Engineer: The target is the bacterial co-chaperonin GroES: MAQAQTAKKTTTRLTPLGNRVLVRRLEAEEKLPGGIILPDTAKKKQERAEVIAVGTGKKDKSGNLIPVEVKVGDVILMEKYSGQEITLDDEEYVIVRADDIIAVIQK

The starting minibinder is: ESLLERFYRAFLRAFPGMPEANRRVLRDFYLRLEAFGVPPGEMRGFAEEYIRRNGLTSMRRDMIRDFVAAYLEYLARQ

In silico complex, binder last:
């Protein structure tokens, strides 16, 4: 029996520092969960992205750790052009600050 | 101050979350539009060539395309 060897990604994972989040931008979507399609006008300021990794958190002025309030697998809404592009093993990601995340799209 | 320059500054203000690295790309593109005197009818082609030559992908590619589209739309209303 012939076995096809599937090339698996063995990339080193990136862990954002502070209040940063590693995301993957989502292309123009046909539908959102529940069948809702955003109008073109609403896309001018925002775009969707999937959370790939979450930063370690940021300390406030009193030294308390404020954790980042998203989790891996979340789909988020963020301001256009607000992140820093990064290429890791031929895949394109964006690092975005938690402050630039507008909302989490649940489900 | 040219109309393009005023629009460029307004575009930057409309996207306050844009980091310096992305602002630098947009500024370089804007300066090339000015330096070459690119007429509106040629701006989309110029943008696609800029994107190709500089290897822009994803967010930065979309930013350049959106800047030109927005400027051309603005001009159409003048």
């Amino acid at each position: 029996m012939a076995q096809a060897q599937t090339a698996k990604k063995t990339t080193t994972r990136l862990t954002p520092l502070g209040n940063r989040v590693l995301v993957r931008r989502l292309e123009a979507e046909e539908k959102l969960p529940g069948g809702i399609i955003l109008p073109d006008t609403a896309k001018k300021k925002q775009e969707r992205a999937e959370v790939i990794a979450v930063g370690t958190g940021k300390k406030d002025k009193s030294g308390n750790l404020i954790p980042v309030e998203v989790k891996v697998g979340d789909v988020i809404l963020m301001e256009k052009y607000s992140g820093q592009e990064i290429t890791l093993d031929d895949e394109e990601y964006v690092i975005v600050r938690a402050d630039d995340i507008i909302a989490v799209i649940q489900k | 101050e040219s109309l393009l320059e005023r629009f460029y500054r307004a575009f930057l203000r409309a996207f306050p979350g844009m980091p310096e690295a992305n602002r630098r790309v947009l500024r370089d593109f804007y300066l090339r539009l000015e330096a070459f005197g690119v007429p509106p009818g040629e701006m989309r082609g110029f943008a696609e060539e800029y994107i190709r030559r500089n290897g822009l992908t994803s967010m930065r590619r979309d930013m350049i395309r959106d800047f030109v589209a927005a400027y051309l739309e603005y001009l159409a209303r003048q």

Analyst: Structures and outcomes here are computed, not measured, and every verdict on binding rests on a predicted interface.

Engineer: What happens with Phe15Trp, in a binder loop, together with Arg60Pro in helix 4?

Analyst: Computed binding goes down, so the starting design remains the parent sequence. Neither design can be placed reliably on the target, so contacts offer no explanation. Proline often disrupts helices, but either mutation could be responsible.

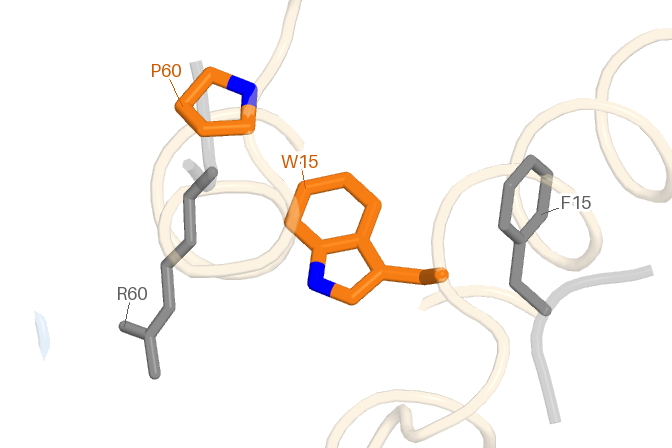
Phe15Trp and Arg60Pro are shown with the old binder laid onto the new pose, old side chains gray and new ones orange, while target residues, otherwise blue, are too distant to draw. In every panel, a dashed line is a polar contact in that particular model; the description keeps to bonds found in a majority of the models.

Engineer: And Phe15Val alone, a smaller side chain in that loop?

Analyst: It is predicted to be damaging and is dropped. Valine gives up the aromatic ring, but the binder's placement is still too uncertain to say what that costs at the interface.

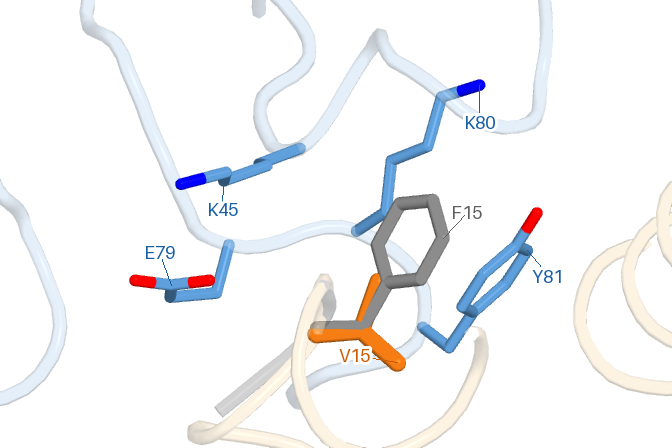
Phe15Val appears with target Lys45, Glu79, Lys80 and Tyr81, the old binder laid onto the new pose.

Engineer: How about Ser58Leu in helix 4?

Analyst: Computed binding falls, and the parent sequence stays. A small hydroxyl-bearing side chain becomes a larger hydrophobic one, but without a dependable pose the reason for the loss is unknown.

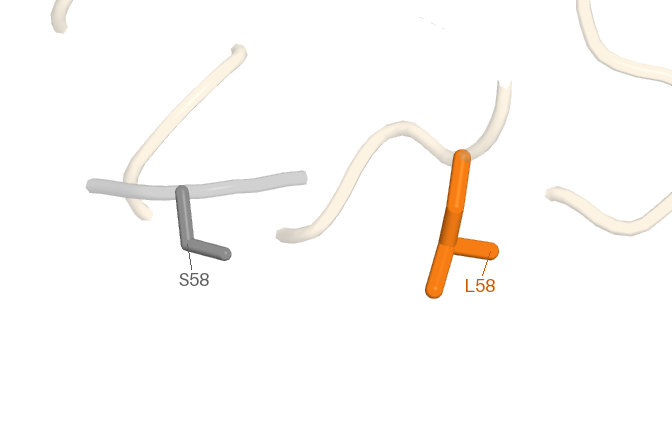
Ser58Leu is shown with the old binder laid onto the new pose and no target residue near enough to draw.

Engineer: What does the loop mutation Gly17Lys do?

Analyst: Computed binding goes up, and this variant becomes the parent sequence. The binder now has a credible pose, in which its Lys17 lies against target Glu79 and forms a salt bridge with target Asp100. Glycine has no side chain to offer these acidic residues, so a long, positive one plausibly helps anchor the loop.

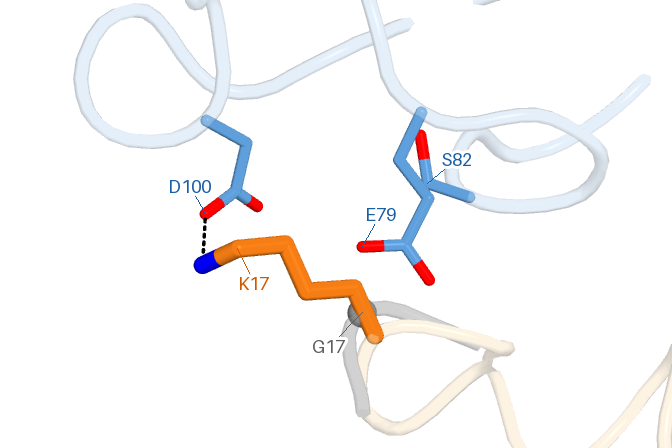
Gly17Lys is shown with target Glu79, Ser82 and Asp100.

Engineer: What about Phe11His in helix 1 with Met59Gly in helix 4?

Analyst: The pair is predicted to be severely damaging and is discarded. In the parent sequence, binder Phe11 rests against target Tyr81. Binder Met59 nestles among target Arg25, Tyr81, Gly83 and Val94, and its backbone hydrogen-bonds to target Glu85. The variant has no reliable placement. Stripping hydrophobic cover from the target tyrosine is a likely cause, though the two mutations' effects cannot be separated.

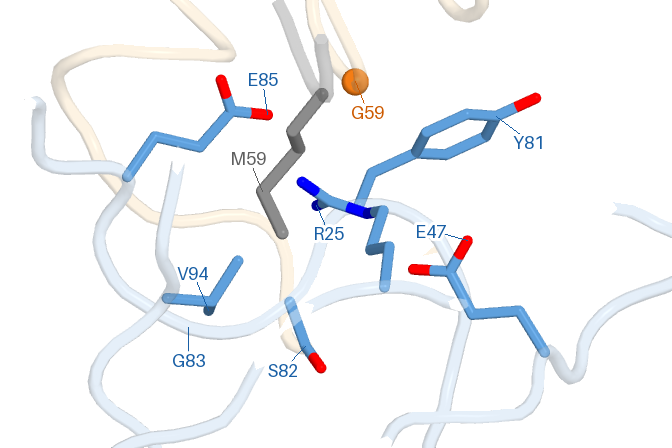
Met59Gly is shown among target residues including Arg25, Tyr81, Gly83, Glu85 and Val94.

Engineer: How does Pro19Ser, in the loop before helix 2, fare?

Analyst: It is predicted to be advantageous and joins the parent sequence. Binder Pro19 leans on target Ser82, whereas Ser19 makes a backbone-to-backbone hydrogen bond with target Tyr81. Proline restricts the backbone and lacks an amide hydrogen, so removing it may permit this pairing.

Other contacts shift too. Binder Thr57 and Met59 settle against target Glu85, and binder Ser58 trades packing for a hydrogen bond with target Glu92. Binder Thr57 loses its bond to that glutamate, and binder Phe15 leaves target Glu79.

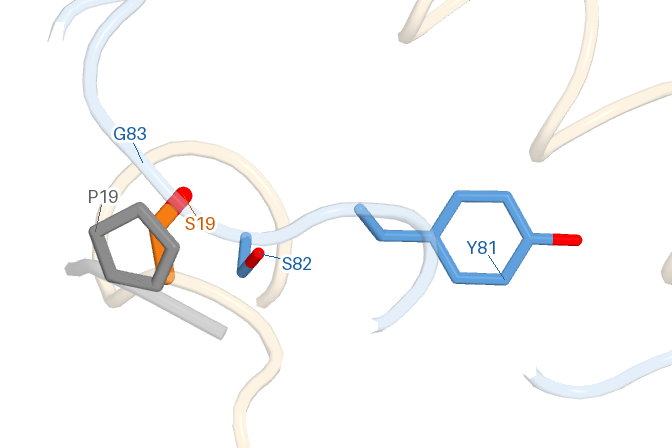
Pro19Ser is shown beside target Tyr81, Ser82 and Gly83.

Engineer: Suppose Phe15Ile in the loop comes with Asp62Glu in helix 4?

Analyst: Computed binding drops sharply, so neither is kept. Binder Phe15 contacts target Lys45, Lys80 and Tyr81, while isoleucine reaches only the tyrosine. Binder Glu62 keeps the aspartate's salt bridge to target Arg25 but brings its charge near target Glu47. Lost packing and new repulsion may both contribute, even though binder Arg77 is no longer close to the like charge of target Lys43.

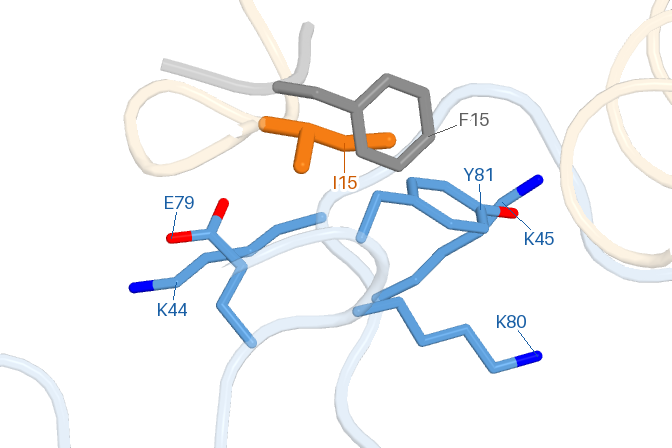
Phe15Ile is shown with target Lys44, Lys45, Glu79, Lys80 and Tyr81.

Engineer: What about Phe15Tyr, which adds a hydroxyl to the ring?

Analyst: That is predicted to be damaging, and phenylalanine stays. Binder Tyr15 retains the packing against target Lys45, Lys80 and Tyr81 and adds hydrogen bonds to the backbone of target Ala42 and Lys44. Binder Thr57 loses its packing against target Glu85, but the contacts do not clearly explain the decline.

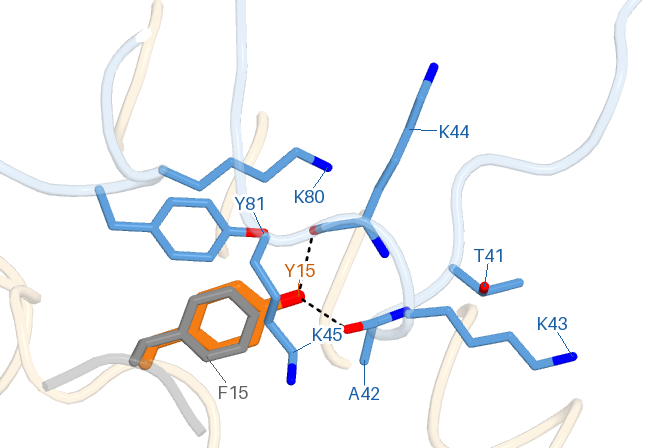
Phe15Tyr is shown among target residues including Ala42, Lys44, Lys45, Lys80 and Tyr81.

Engineer: And the two loop mutations Phe15Ser and Lys17Arg together?

Analyst: Computed binding goes far down, and the parent sequence is unchanged. Binder Ser15 only grazes target Tyr81 and loses the ring's contacts with target Lys45 and Lys80. Binder Arg17 still meets target Glu79 and bridges to target Asp100. Farther away, binder Thr57 lets go of target Glu85, and binder Ser58 loses its backbone hydrogen bond to target Glu92. The missing ring seems the likelier cause, but no variant isolates the arginine.

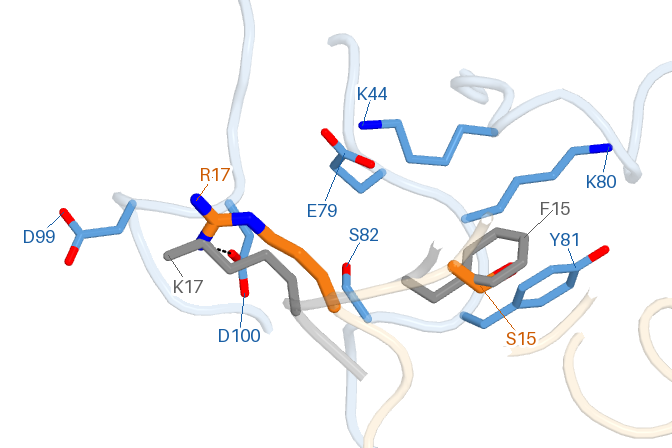
Lys17Arg and Phe15Ser are shown with target residues including Glu79, Lys80, Tyr81 and Asp100.

Engineer: What comes of Asp66Leu in helix 4?

Analyst: It is predicted to be highly damaging and is rejected. Binder Asp66 forms a salt bridge with target Lys80 and both touches and hydrogen-bonds to target Tyr81. With leucine, the binder's position becomes uncertain. Leucine supplies neither a charge nor a side-chain hydrogen bond, which suggests that these polar contacts help hold the pose.

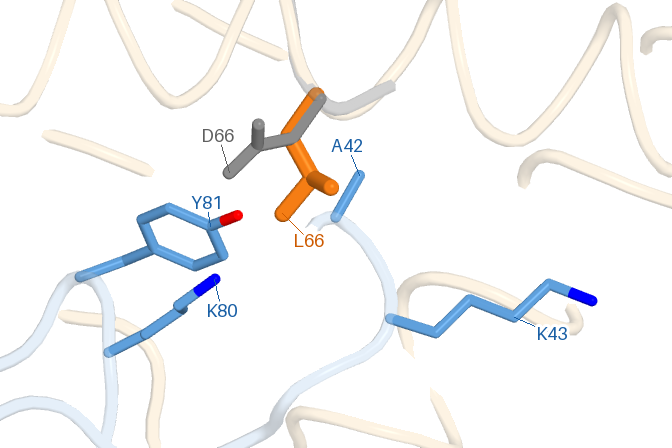
Asp66Leu is shown with target Ala42, Lys43, Lys80 and Tyr81, the variant laid onto the earlier design's pose.

Engineer: And Glu73Ser, farther along that helix?

Analyst: The mutation is predicted to be tolerated, with about the same computed binding, and is not carried forward. Binder Glu73 bridges to target Lys43 but also sits against the like-charged target Asp40. Serine merely brushes the lysine. Losing an attraction and a repulsion together may roughly cancel out.

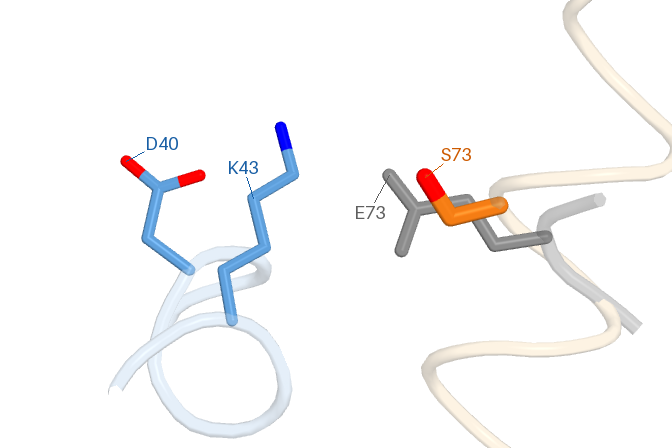
Glu73Ser is shown beside target Asp40 and Lys43.

Engineer: What does Met59Arg do in helix 4?

Analyst: Computed binding falls steeply, so methionine stays. Both side chains contact target Arg25, Tyr81, Glu85 and Val94. Arginine adds salt bridges to target Glu47 and Glu85 and a hydrogen bond to the backbone of target Ser82, but loses methionine's backbone bond to target Glu85. Binder Thr57 switches from that glutamate to target Glu92, and binder Arg61 approaches the positive target Arg25. Perhaps enclosing a charge here and shifting its neighbours costs more than the new bridges return.

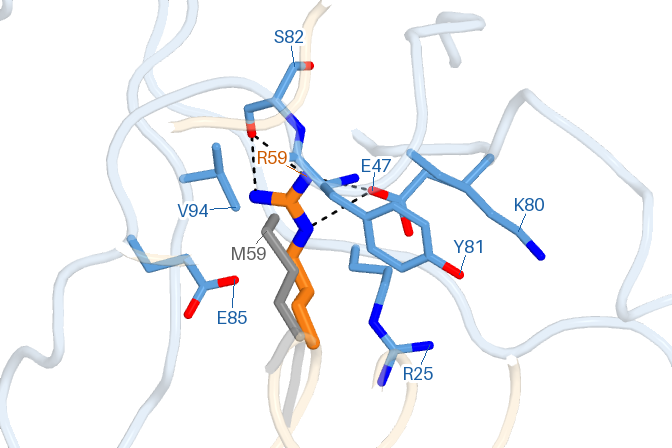
Met59Arg is shown among target residues including Arg25, Glu47, Tyr81, Ser82, Glu85 and Val94.

Engineer: How about Arg60Asp, one position along?

Analyst: It is predicted to be damaging and is set aside. Binder Arg60 makes a salt bridge with target Glu85, and aspartate puts a negative charge there instead. That repulsion probably contributes, as may the loss of binder Asn22's hydrogen bond to the backbone of target Tyr81.

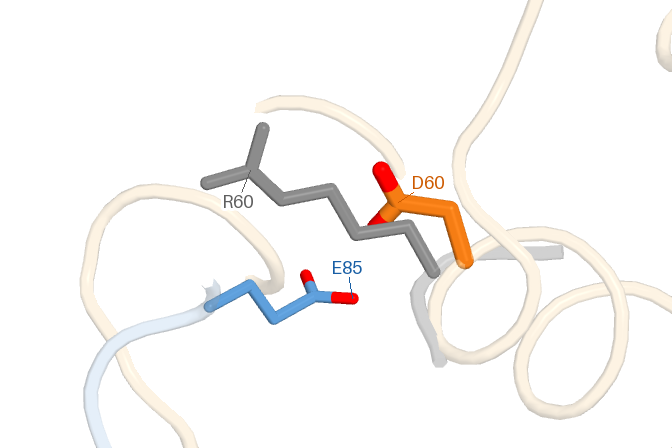
Arg60Asp is shown with target Glu85.

Engineer: And Arg60Gln at the same position?

Analyst: Computed binding is essentially unchanged, and the parent sequence keeps arginine. Glutamine gives up the salt bridge and makes only slight contact with target Glu85. Taken with the aspartate variant, this suggests that avoiding a negative charge matters more here than making the bridge.

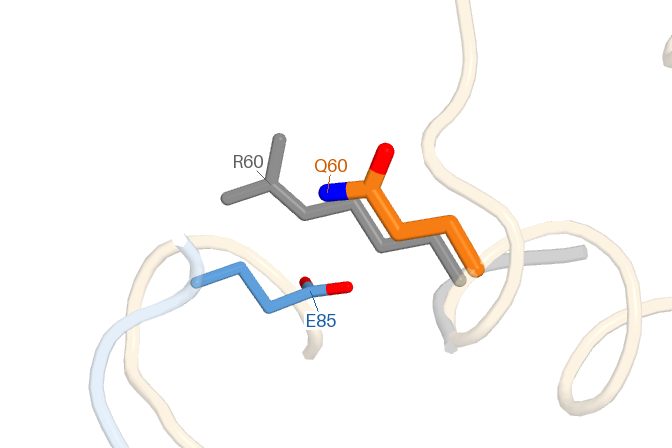
Arg60Gln is shown with target Glu85.

Engineer: What happens with Ala14Arg in helix 1 and Ala70Leu in helix 4?

Analyst: Computed binding rises, and both enter the parent sequence. Binder Ala14 scarcely reaches target Lys45, and binder Ala70 has no consistent contact. The new arginine hydrogen-bonds to the backbone of target Lys43 and lies along target Lys45 despite their like charges. The leucine covers target Ala42 and Lys43. Binder Met59 loses its backbone bond to target Glu85, but the longer side chains plausibly compensate by engaging more of the lysine-rich stretch. Neither mutation can be credited alone.

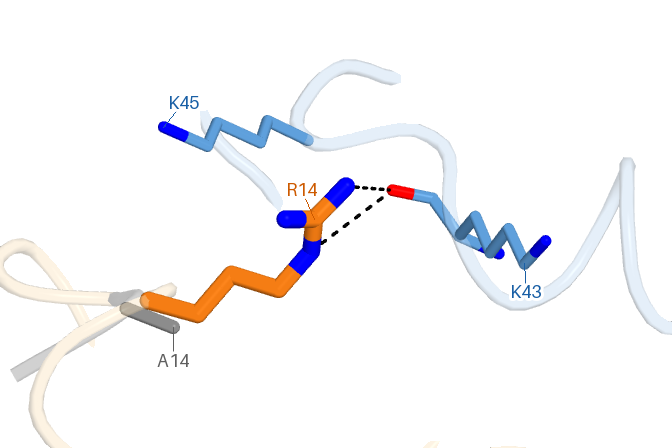
Ala14Arg is shown with target Lys43 and Lys45.

Engineer: How does the loop mutation Phe15Tyr fare on this parent sequence?

Analyst: Computed binding goes down again, so it is not kept. As before, tyrosine preserves the ring's packing and adds hydrogen bonds to the backbone of target Ala42 and Lys44. Binder Ser19 gains a bond to the backbone of target Gly83, binder Thr57 moves from target Glu85 to Glu92, and binder Ser58 swaps its backbone bond to target Glu92 for packing. The contacts give no clear cause, though taking the hydroxyl out of water may cost more than its bonds repay.

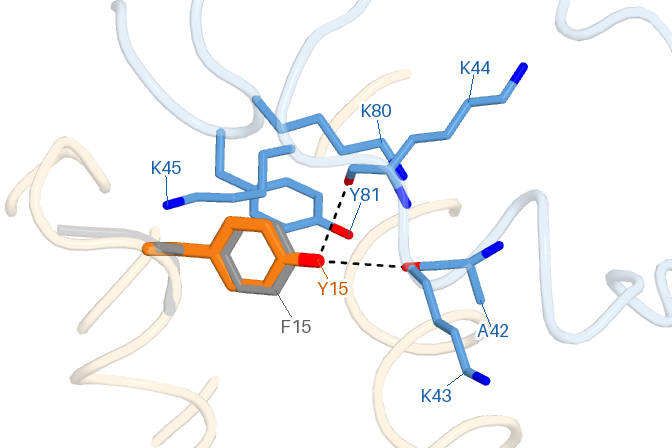
Phe15Tyr is shown with target Ala42, Lys43, Lys44, Lys45, Lys80 and Tyr81.

Engineer: Which design comes out best overall?

Analyst: The one carrying Ala14Arg, Gly17Lys, Pro19Ser and Ala70Leu. Its computed binding is far above the starting design's, and its interface is predicted with confidence.

Its sequence is: ESLLERFYRAFLRRFPKMSEANRRVLRDFYLRLEAFGVPPGEMRGFAEEYIRRNGLTSMRRDMIRDFVALYLEYLARQ

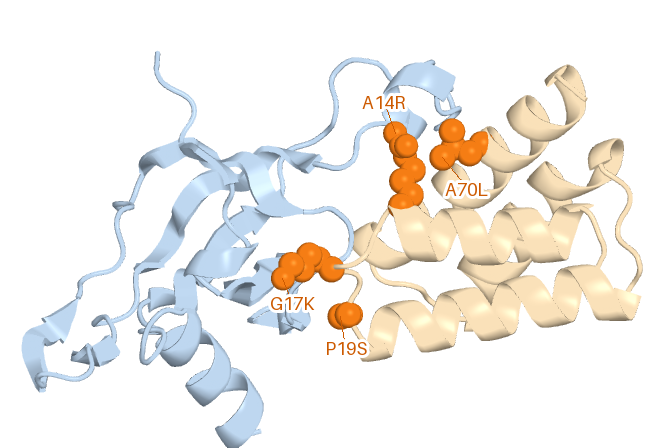
The whole final complex is shown with the target pale blue, the binder pale orange and side chains that differ from the start as orange spheres.

Engineer: So what does this target want from a binder?

Analyst: The predictions favor surrounding target Tyr81 with hydrophobic side chains, here binder Phe11, Phe15, Met18, Met59 and Met63, while binder Ser19 and Asn22 hydrogen-bond to its backbone. Around that centre they favor complementary charges: binder Lys17 with target Asp100, binder Asp66 with target Lys80, and binder Asp62 with target Arg25. Binder Thr57 and Ser58 offer small polar groups to target Glu85 and Glu92, and binder Arg14 and Leu70, as a pair, extend the interface toward target Ala42, Lys43 and Lys45.

Binder positions 60 and 73 are more forgiving, accepting glutamine and serine respectively. The predictions disfavor an acid at binder position 60, leucine in place of Asp66, arginine in place of Met59, and every tested variant that replaces Phe15. At those last two positions, they prefer the existing hydrophobic side chain even when a replacement makes extra hydrogen bonds or salt bridges.